The target is a DUF6318 domain-containing protein from Cellulomonas.

Target sequence: MAQATVTPPVTSRATVTPRPTGKPTPIPSPTSTAEDFDATIPPKRPTALDGPPSEESAAEAAKYFLALFPYVFATGDLAEWRAMSGESCKYCAGTVEQVETEQAAGKRRTGGRIEIDYADSVLVDGRQYGVGVTFREHEGKLFRSDGSVEKDIDYVLEARMEFLVSWTEHGWRVDGVDIKWSNPV

Starting binder: MTEEQLKKVKELIKKYPKSSEEDIKKAGFQPSIPYIPAPPDSNDLDRLSKEERIEFYKLFFLS

Here is the predicted structure of the unmutated complex.
């Protein structure tokens, strides 16, 4: 067992260490994960998204949109996701549908932290950019309305997505997203 | 771009087809990202030149 987090671990083992502060030992919660990520905190919107457009800020827009994914599932707050979703983005609309279905059923998700490995970007035409992102989605859980665990995703998924994003008079718009591959790691 | 570069991009389009809504549903969603097995040598998207990437995006999303 890892003392890890999930487990008691410490978690690792390790113990530590002289403790730095006097906080009491936490009592494990049935809703906690092994990580200290809180998906209910919205990701910070990068100021680069305010313009001017560039390959770099297009990549920041795609990464920000991807970081919204655990947030919308954890909270049901689709305002920013909808604001960035273009009408042609079927993935964007499918995500909205899935979030709405889960919220209507009283379910909630935790975890799913997005760790960007790298991204690349090119201006394709006009103000439309192609962005590829390789990243990891960390462990998470789906809870039923009664608080029991419906699904426990206890592995990390490495994935590559390709994005088409456009700079518009209203900011960045996500016109397409496709998952090229994903693998447990 | 050369004919060889264009052929390479077209082969990558075939190797990484668009995911259908049915395939995503059948993959059984992990919370956010469906599992879609990587093909062999999946690093080849990373090796595209800028010119090849532009053509990839045109063919994949805009054609």
């Amino acid at each position: 067992m890892a003392q890890a987090t999930v487990t008691p671990p410490v978690t690792s083992r390790a113990t530590v260490t002289p403790r730095p502060t006097g906080k009491p030992t936490p009592i494990p919660s049935p809703t906690s994960t092994a990580e200290d990520f809180d998906a209910t905190i919205p990701p910070k919107r990068p100021t680069a998204l305010d313009g001017p457009p560039s390959e770099e800020s297009a990549a920041e827009a795609a990464k920000y949109f991807l970081a919204l994914f655990p947030y919308v599932f954890a909270t049901g707050d689709l305002a920013e996701w909808r604001a960035m979703s273009g009408e042609s983005c079927k993935y964007c609309a499918g995500t909205v549908e899935q979030v709405e279905t889960e919220q209507a059923a009283g379910k909630r998700r935790t975890g799913g932290r997005i760790e960007i490995d790298y991204a690349d970007s090119v201006l394709v035409d006009g103000r439309q950019y192609g962005v590829g992102v390789t990243f990891r989605e960390h462990e998470g859980k789906l809870f039923r309305s009664d608080g029991s665990v419906e699904k426990d995703i206890d592995y990390v998924l490495e994935a590559r997505m390709e994005f088409l994003v456009s700079w518009t008079e209203h900011g960045w718009r996500v016109d397409g997203v496709d998952i090229k591959w994903s693998n447990p790691v | 771009m050369t004919e060889e570069q264009l052929k390479k991009v077209k082969e990558l389009i075939k190797k990484y087809p668009k995911s259908s809504e049915e395939d995503i549903k059948k993959a059984g969603f992990q919370p956010s990202i469906p599992y879609i097995p990587a093909p062999p040598d999946s690093n080849d998207l990373d090796r595209l030149s800028k010119e090849e990437r532009i053509e990839f995006y045109k063919l994949f999303f805009l054609s």

All structures and outcomes here come from computational predictions of the interface, and none has been confirmed by experiment.

## Trial 1: Arg53

Lysine in place of the binder's Arg53 left computed binding about the same. In helix 3, either side chain formed a salt bridge with target Asp120 and lay against Val122, suggesting that both long, positive residues suit the site. The starting design remained the template, the basis for further swaps.

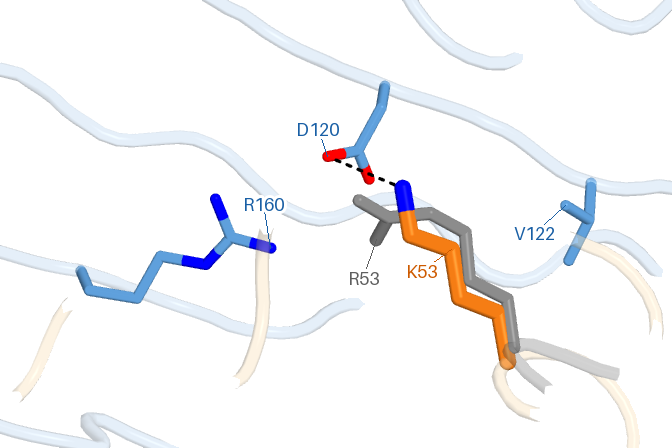
Lysine (orange) in place of Arg53 (gray), with target Asp120, Val122 and Arg160 in blue. These views use one predicted model apiece and draw its polar contacts as dashes; the text counts only contacts that most of the models share.

## Trial 2: Ser32

Alanine in place of Ser32 made little difference in silico and was not kept. This loop position still touched target Phe69, but traded hydrogen bonds with target Glu137 for a backbone bond to Tyr91. The serine hydroxyl appeared dispensable.

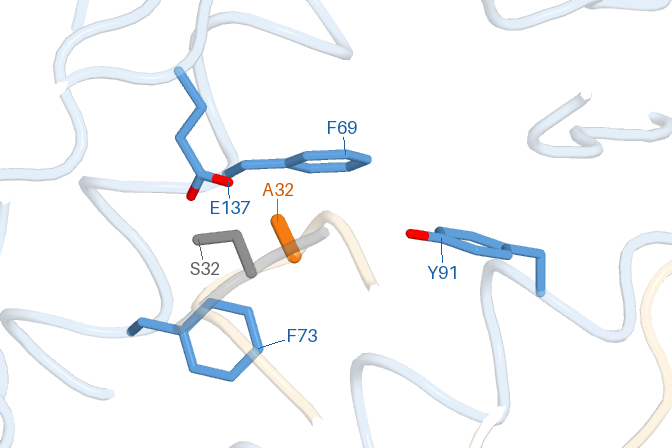
Alanine in place of Ser32, with target Phe69, Tyr91 and Glu137.

## Trial 3: Tyr16 and Tyr35

Tryptophan in place of Tyr16, with valine in place of Tyr35, was predicted to weaken binding. Both loop positions lost reach: tryptophan held target Lys180 but not Trp181, and valine held Pro184 but not Ser182 or Asn183. Binder Ala38 also lost its backbone hydrogen bond to target Asn183. Either swap could have loosened the hold on this strand.

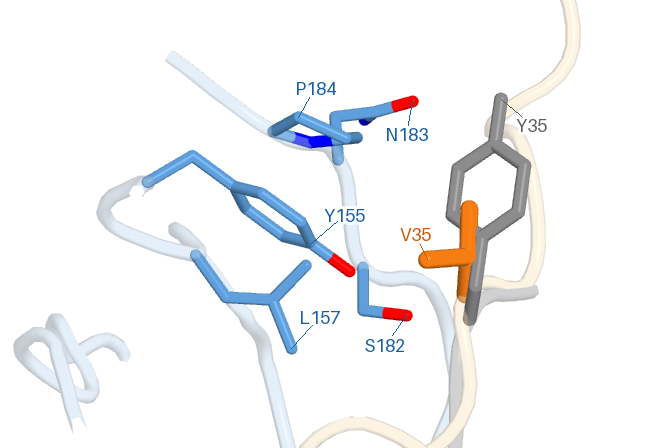
Valine in place of Tyr35, with target Ser182, Asn183 and Pro184.

## Trial 4: Tyr35 and Tyr57

With proline in place of Tyr35 and lysine in place of Tyr57, computed binding fell sharply. The binder could not be placed reliably, so its new contacts were unknown. In helix 3, Tyr57 had covered target Val122 and Val124 and hydrogen-bonded to Glu162 and the Gly132 backbone. Lysine would struggle to do both jobs, though proline may also have distorted the loop.

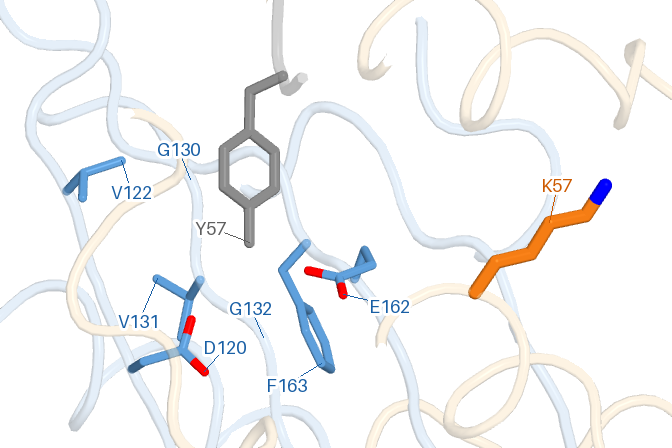
Lysine in place of Tyr57, overlaid on the template's pose, with target Val122, Gly132 and Glu162.

## Trial 5: Phe29

Glutamate in place of Phe29 strengthened the modelled interaction. In helix 2, phenylalanine had offered only a backbone hydrogen bond to target Lys151. Glutamate formed a salt bridge with that lysine, touched target Gln98 and bonded through its backbone to Arg109. An acid plausibly suited this basic patch, and the variant became the template.

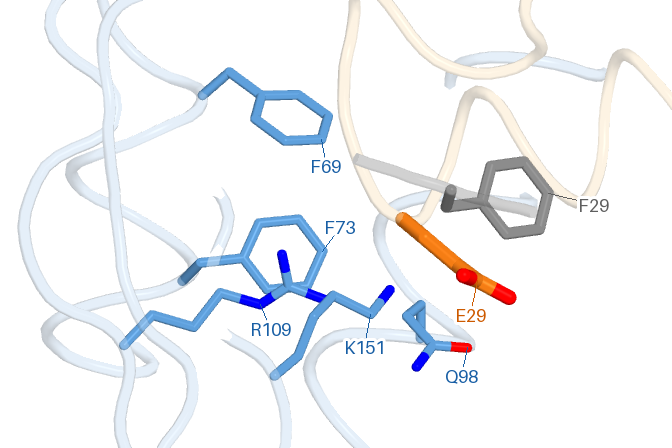
Glutamate in place of Phe29, with the old binder overlaid on the new pose beside target Gln98, Arg109 and Lys151.

## Trial 6: Ser32 and Asp46

Glycine in place of Ser32 and arginine in place of Asp46 together outperformed the template in silico. Glycine gave up the hydrogen bonds to target Glu137. Arginine stayed against target Tyr118 and removed a like-charge pairing with Asp120, but introduced one with Arg160, formerly a salt bridge partner. These mixed changes did not clearly explain the gain. Both loop swaps were carried forward.

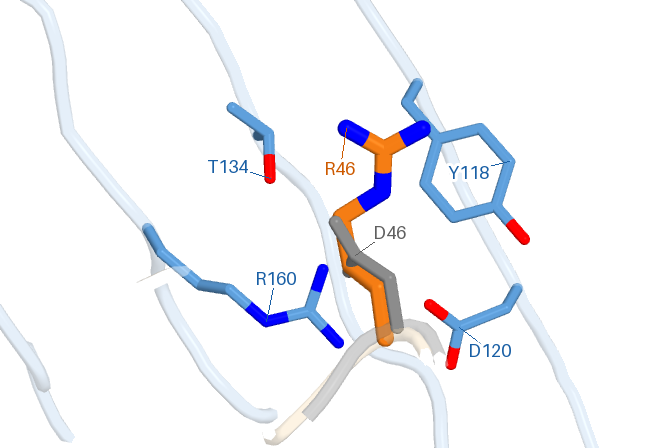
Arginine in place of Asp46, with target Tyr118, Asp120 and Arg160.

## Trial 7: Ile24

Computed binding held steady with valine in place of Ile24. The shorter helix 2 side chain no longer reached target Lys90, and binder Glu21 lost its salt bridge to the same lysine. These contacts seemed to matter little, and the template stood.

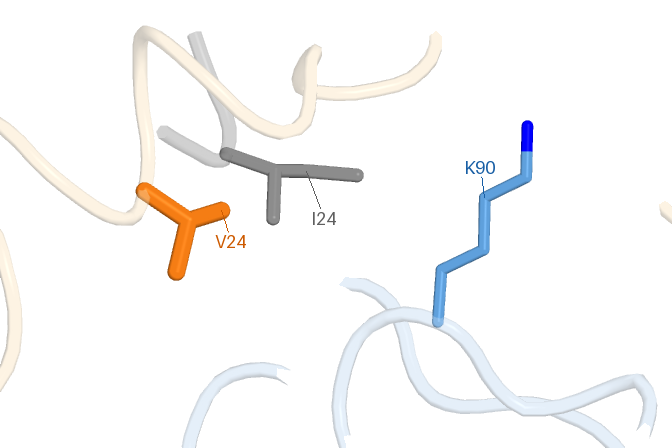
Valine in place of Ile24, with target Lys90.

## Trial 8: Gln30 and Arg53

Phenylalanine in place of Gln30, paired with lysine in place of Arg53, roughly matched the template in silico. Where glutamine had only grazed the target, the ring met a patch including Arg109, Leu142 and Ile153. Lysine kept the salt bridge to target Asp120 but lacked arginine's bridge to Glu162. Gains and losses may have cancelled, and neither swap was kept.

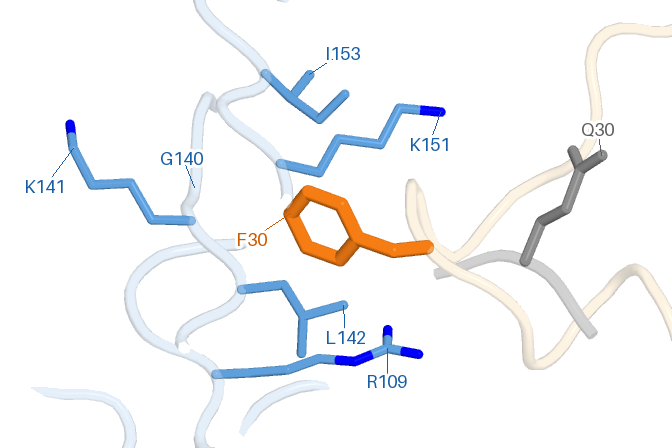
Phenylalanine in place of Gln30, with the old binder overlaid on the new pose beside target Arg109, Leu142 and Ile153.

## Trial 9: Ser19

Tyrosine in place of Ser19 lowered computed binding. The loop serine had hydrogen-bonded to target Asp178 through both backbone and side chain, whereas tyrosine only brushed it. The bulky ring probably could not position its hydroxyl at such short range.

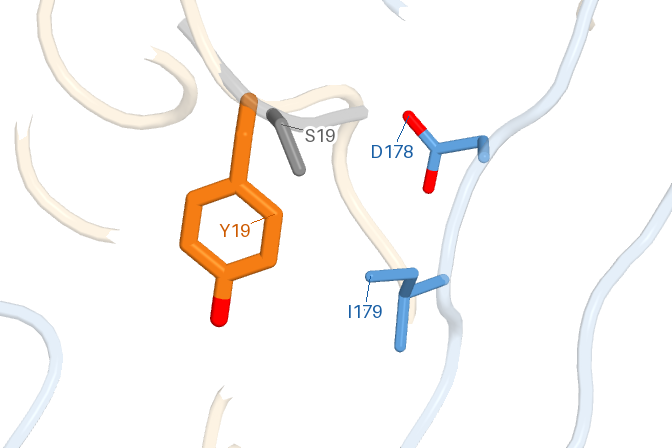
Tyrosine in place of Ser19, with target Asp178 and Ile179.

## Trial 10: Gly28 and Tyr57

The modelled interaction became far weaker with leucine in place of Gly28 and glutamine in place of Tyr57. No dependable bound arrangement emerged. Glutamine lacks the ring that had covered the target's valines, while leucine may have disturbed helix 2 where the glycine backbone had bonded to target Gln98.

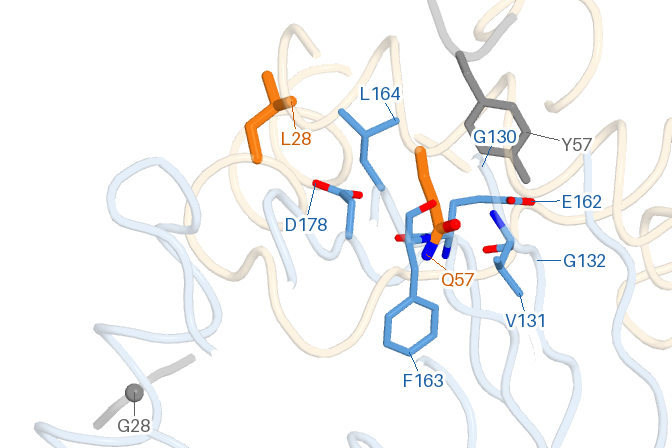
Glutamine in place of Tyr57 and leucine in place of Gly28, overlaid on the template's pose, with target Val131, Gly132 and Glu162.

## Trial 11: Lys18 and Tyr57

Tyrosine in place of Lys18, with glutamate in place of Tyr57, underperformed by a wide margin in silico. The binder's placement was again uncertain. Its loop residue Lys18 had hardly engaged the target, so the likelier cause was exchanging the Tyr57 ring for an acid beside target Glu162.

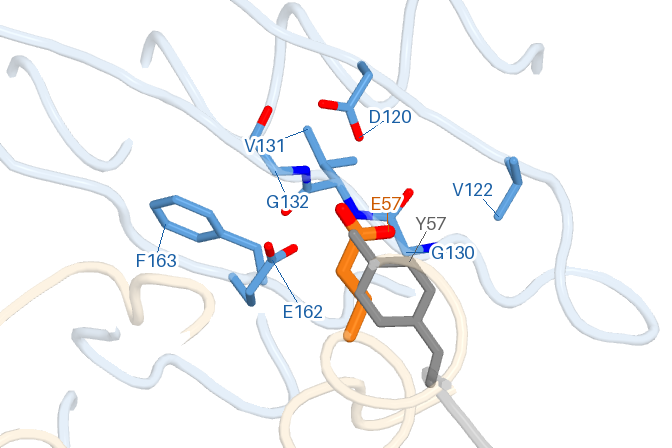
Glutamate in place of Tyr57, overlaid on the template's pose, with target Val122, Gly132 and Glu162.

## Trial 12: Gln30 and Ala38

Tyrosine in place of Gln30 and lysine in place of Ala38 left predicted binding essentially unchanged. Tyrosine leaned on target Lys151, and the new loop lysine formed a salt bridge with Glu158 but lost alanine's backbone hydrogen bond to Asn183. Binder Tyr16 also slipped off target Trp181, perhaps helping offset the additions. The template was retained.

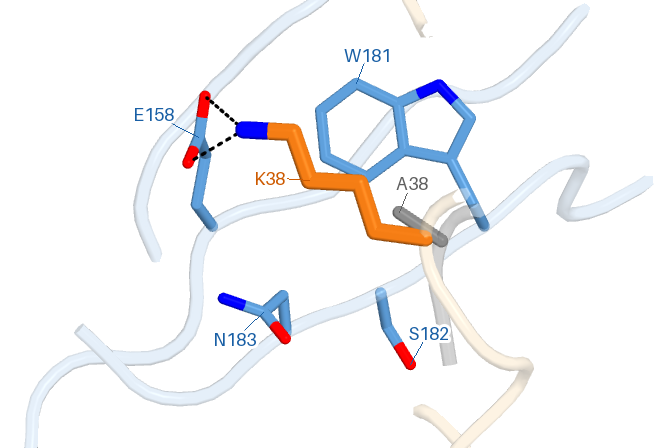
Lysine in place of Ala38, with target Glu158, Trp181 and Asn183.

## Trial 13: Pro17 and Ile36

Computed binding went down with glutamate in place of Pro17 and valine in place of Ile36. Valine preserved the contacts with target Ile179, Trp181 and Ser182, and binder position 17 scarcely met the target in either form, so direct contacts explained little. Elsewhere, binder Tyr16 and Phe56 lost touch with target Trp181 and Glu162, respectively, hinting at a wider shift.

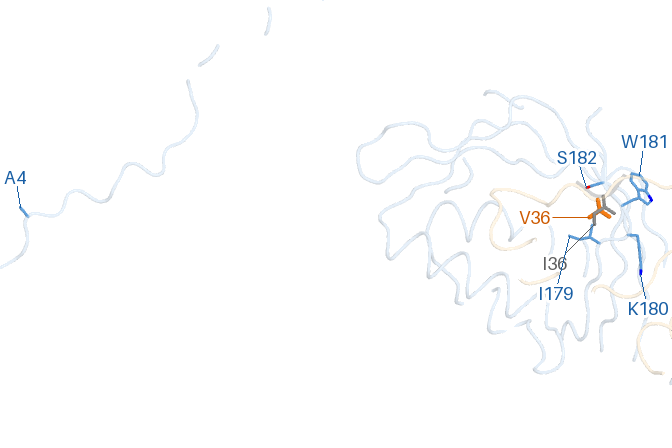
Valine in place of Ile36, with target Ile179, Trp181 and Ser182.

## Trial 14: Leu45 and Phe60

Tyrosine in place of Leu45 and tryptophan in place of Phe60 were predicted to weaken binding greatly. The loop tyrosine kept leucine's partners, target Arg160 and Lys180. In helix 3, tryptophan touched target Asp178 but no longer Lys180, which also lost its hydrogen bond to the binder's Tyr16 backbone. The larger side chains may have crowded this lysine, though the contact changes were modest for such a drop.

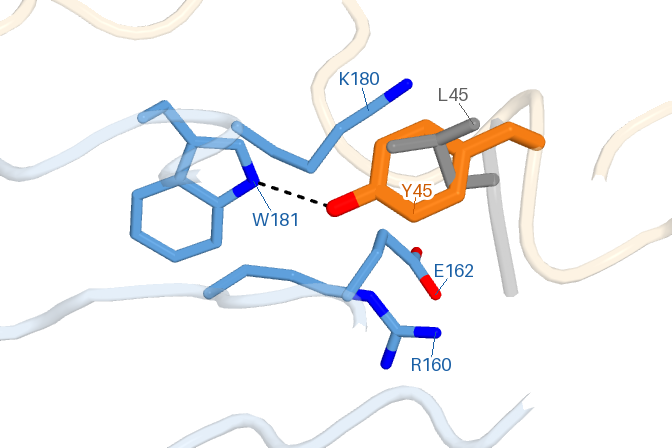
Tyrosine in place of Leu45, with target Arg160 and Lys180.

## Trial 15: Pro31 and Ser42

With glycine in place of Pro31 and lysine in place of Ser42, computed binding went up. Lysine stayed against target Trp181, adding a backbone hydrogen bond to it and a salt bridge to Glu158. Glycine surrendered proline's packing against target Leu142 and Lys151, while binder Gly32 gained a backbone bond to target Tyr91. Charge pairing, loop freedom or both may have helped, and both swaps entered the template.

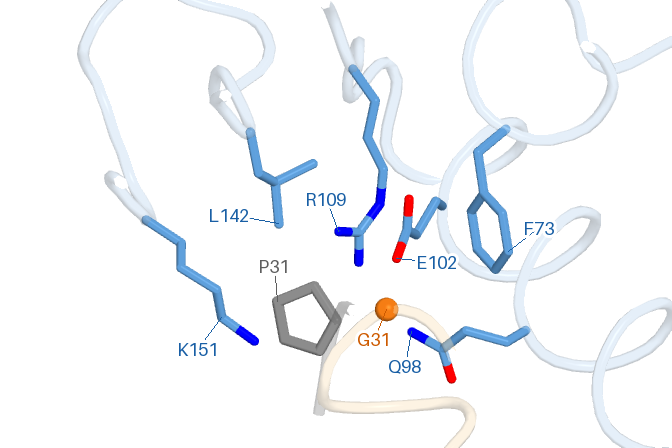
Glycine in place of Pro31, with target Arg109, Leu142 and Lys151.

## Trial 16: Gly31 and Leu45

Serine in place of Gly31, alongside aspartate in place of Leu45, underperformed in silico. Serine, like glycine, only skimmed the target. Aspartate made salt bridges with target Arg160 and Lys180 but sat near the acidic Glu162. Binder Tyr16 lost its backbone bond to target Lys180, and binder Ile36 left target Ile179. Those costs may have outweighed the new bridges.

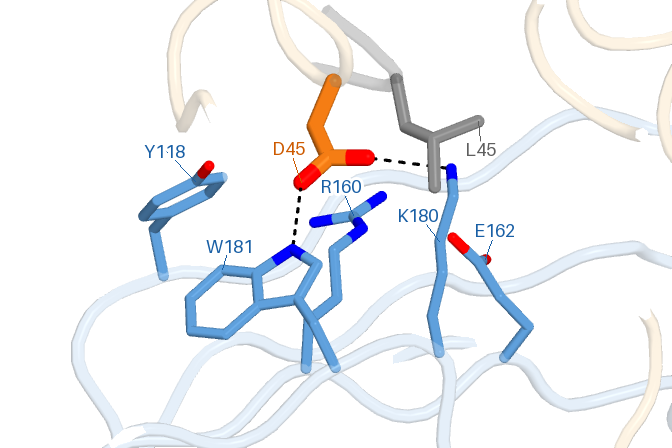
Aspartate in place of Leu45, with target Arg160, Glu162 and Lys180.

## Trial 17: Tyr16 and Leu62

Phenylalanine in place of Tyr16 and valine in place of Leu62 made the modelled interaction much weaker. Phenylalanine kept the contacts with target Lys180 and Trp181, but valine in helix 3 fell short of target Leu164. Binder Ser19 also lost its side-chain bond to target Asp178. Lost hydrophobic contact was a plausible cause, though a role for the missing tyrosine hydroxyl could not be excluded.

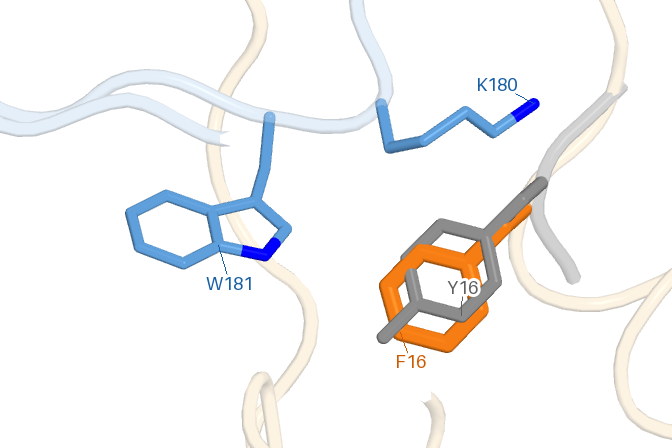
Phenylalanine in place of Tyr16, with target Lys180 and Trp181.

## The best design

The template from trial 15 was best overall and far outperformed the start in silico. It carried glutamate in place of Phe29, glycines in place of Pro31 and Ser32, lysine in place of Ser42 and arginine in place of Asp46.

Final binder: MTEEQLKKVKELIKKYPKSSEEDIKKAGEQGGIPYIPAPPDKNDLRRLSKEERIEFYKLFFLS

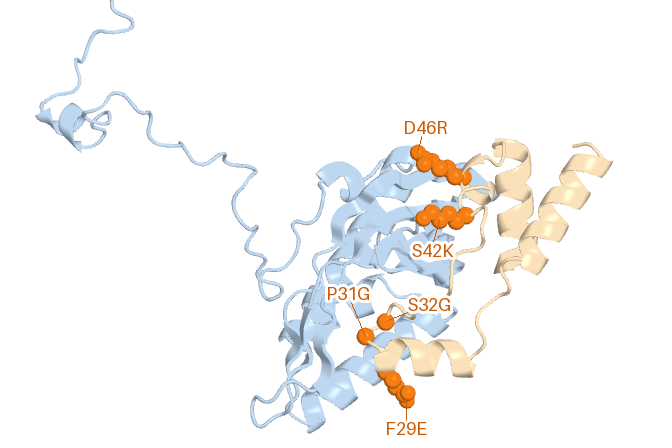
The final complex, with the target pale blue, the binder pale orange and side chains that differ from the start as orange spheres.

## What the predictions favored

The predictions favored a helix with a largely hydrophobic face against the target's strands. Binder Tyr57 combined ring packing with hydrogen bonds, Phe60 lay against target Asp178 and Lys180, and binder Phe61 and Leu62 covered target Leu164. Either arginine or lysine served at binder position 53, opposite target Asp120.

The binder's loops held the target strand from Asp178 to Pro184 through aromatic Tyr16 and Tyr35, small polar Ser19, and aliphatic Ile36 and Leu45. An acid was favored at binder position 29, near target Lys151 and Arg109. Glycine at 31 with lysine at 42, and glycine at 32 with arginine at 46, were favored as pairs. Binder positions 24, 30 and 38 tolerated the swaps tried.

The predictions argued against a bulky ring at binder position 19. From paired swaps only, they also argued against replacing Tyr57 with a nonaromatic polar residue, enlarging Leu45 and Phe60 together, placing an acid at 45, shortening Ile36 or Leu62, or altering Tyr16 or Tyr35.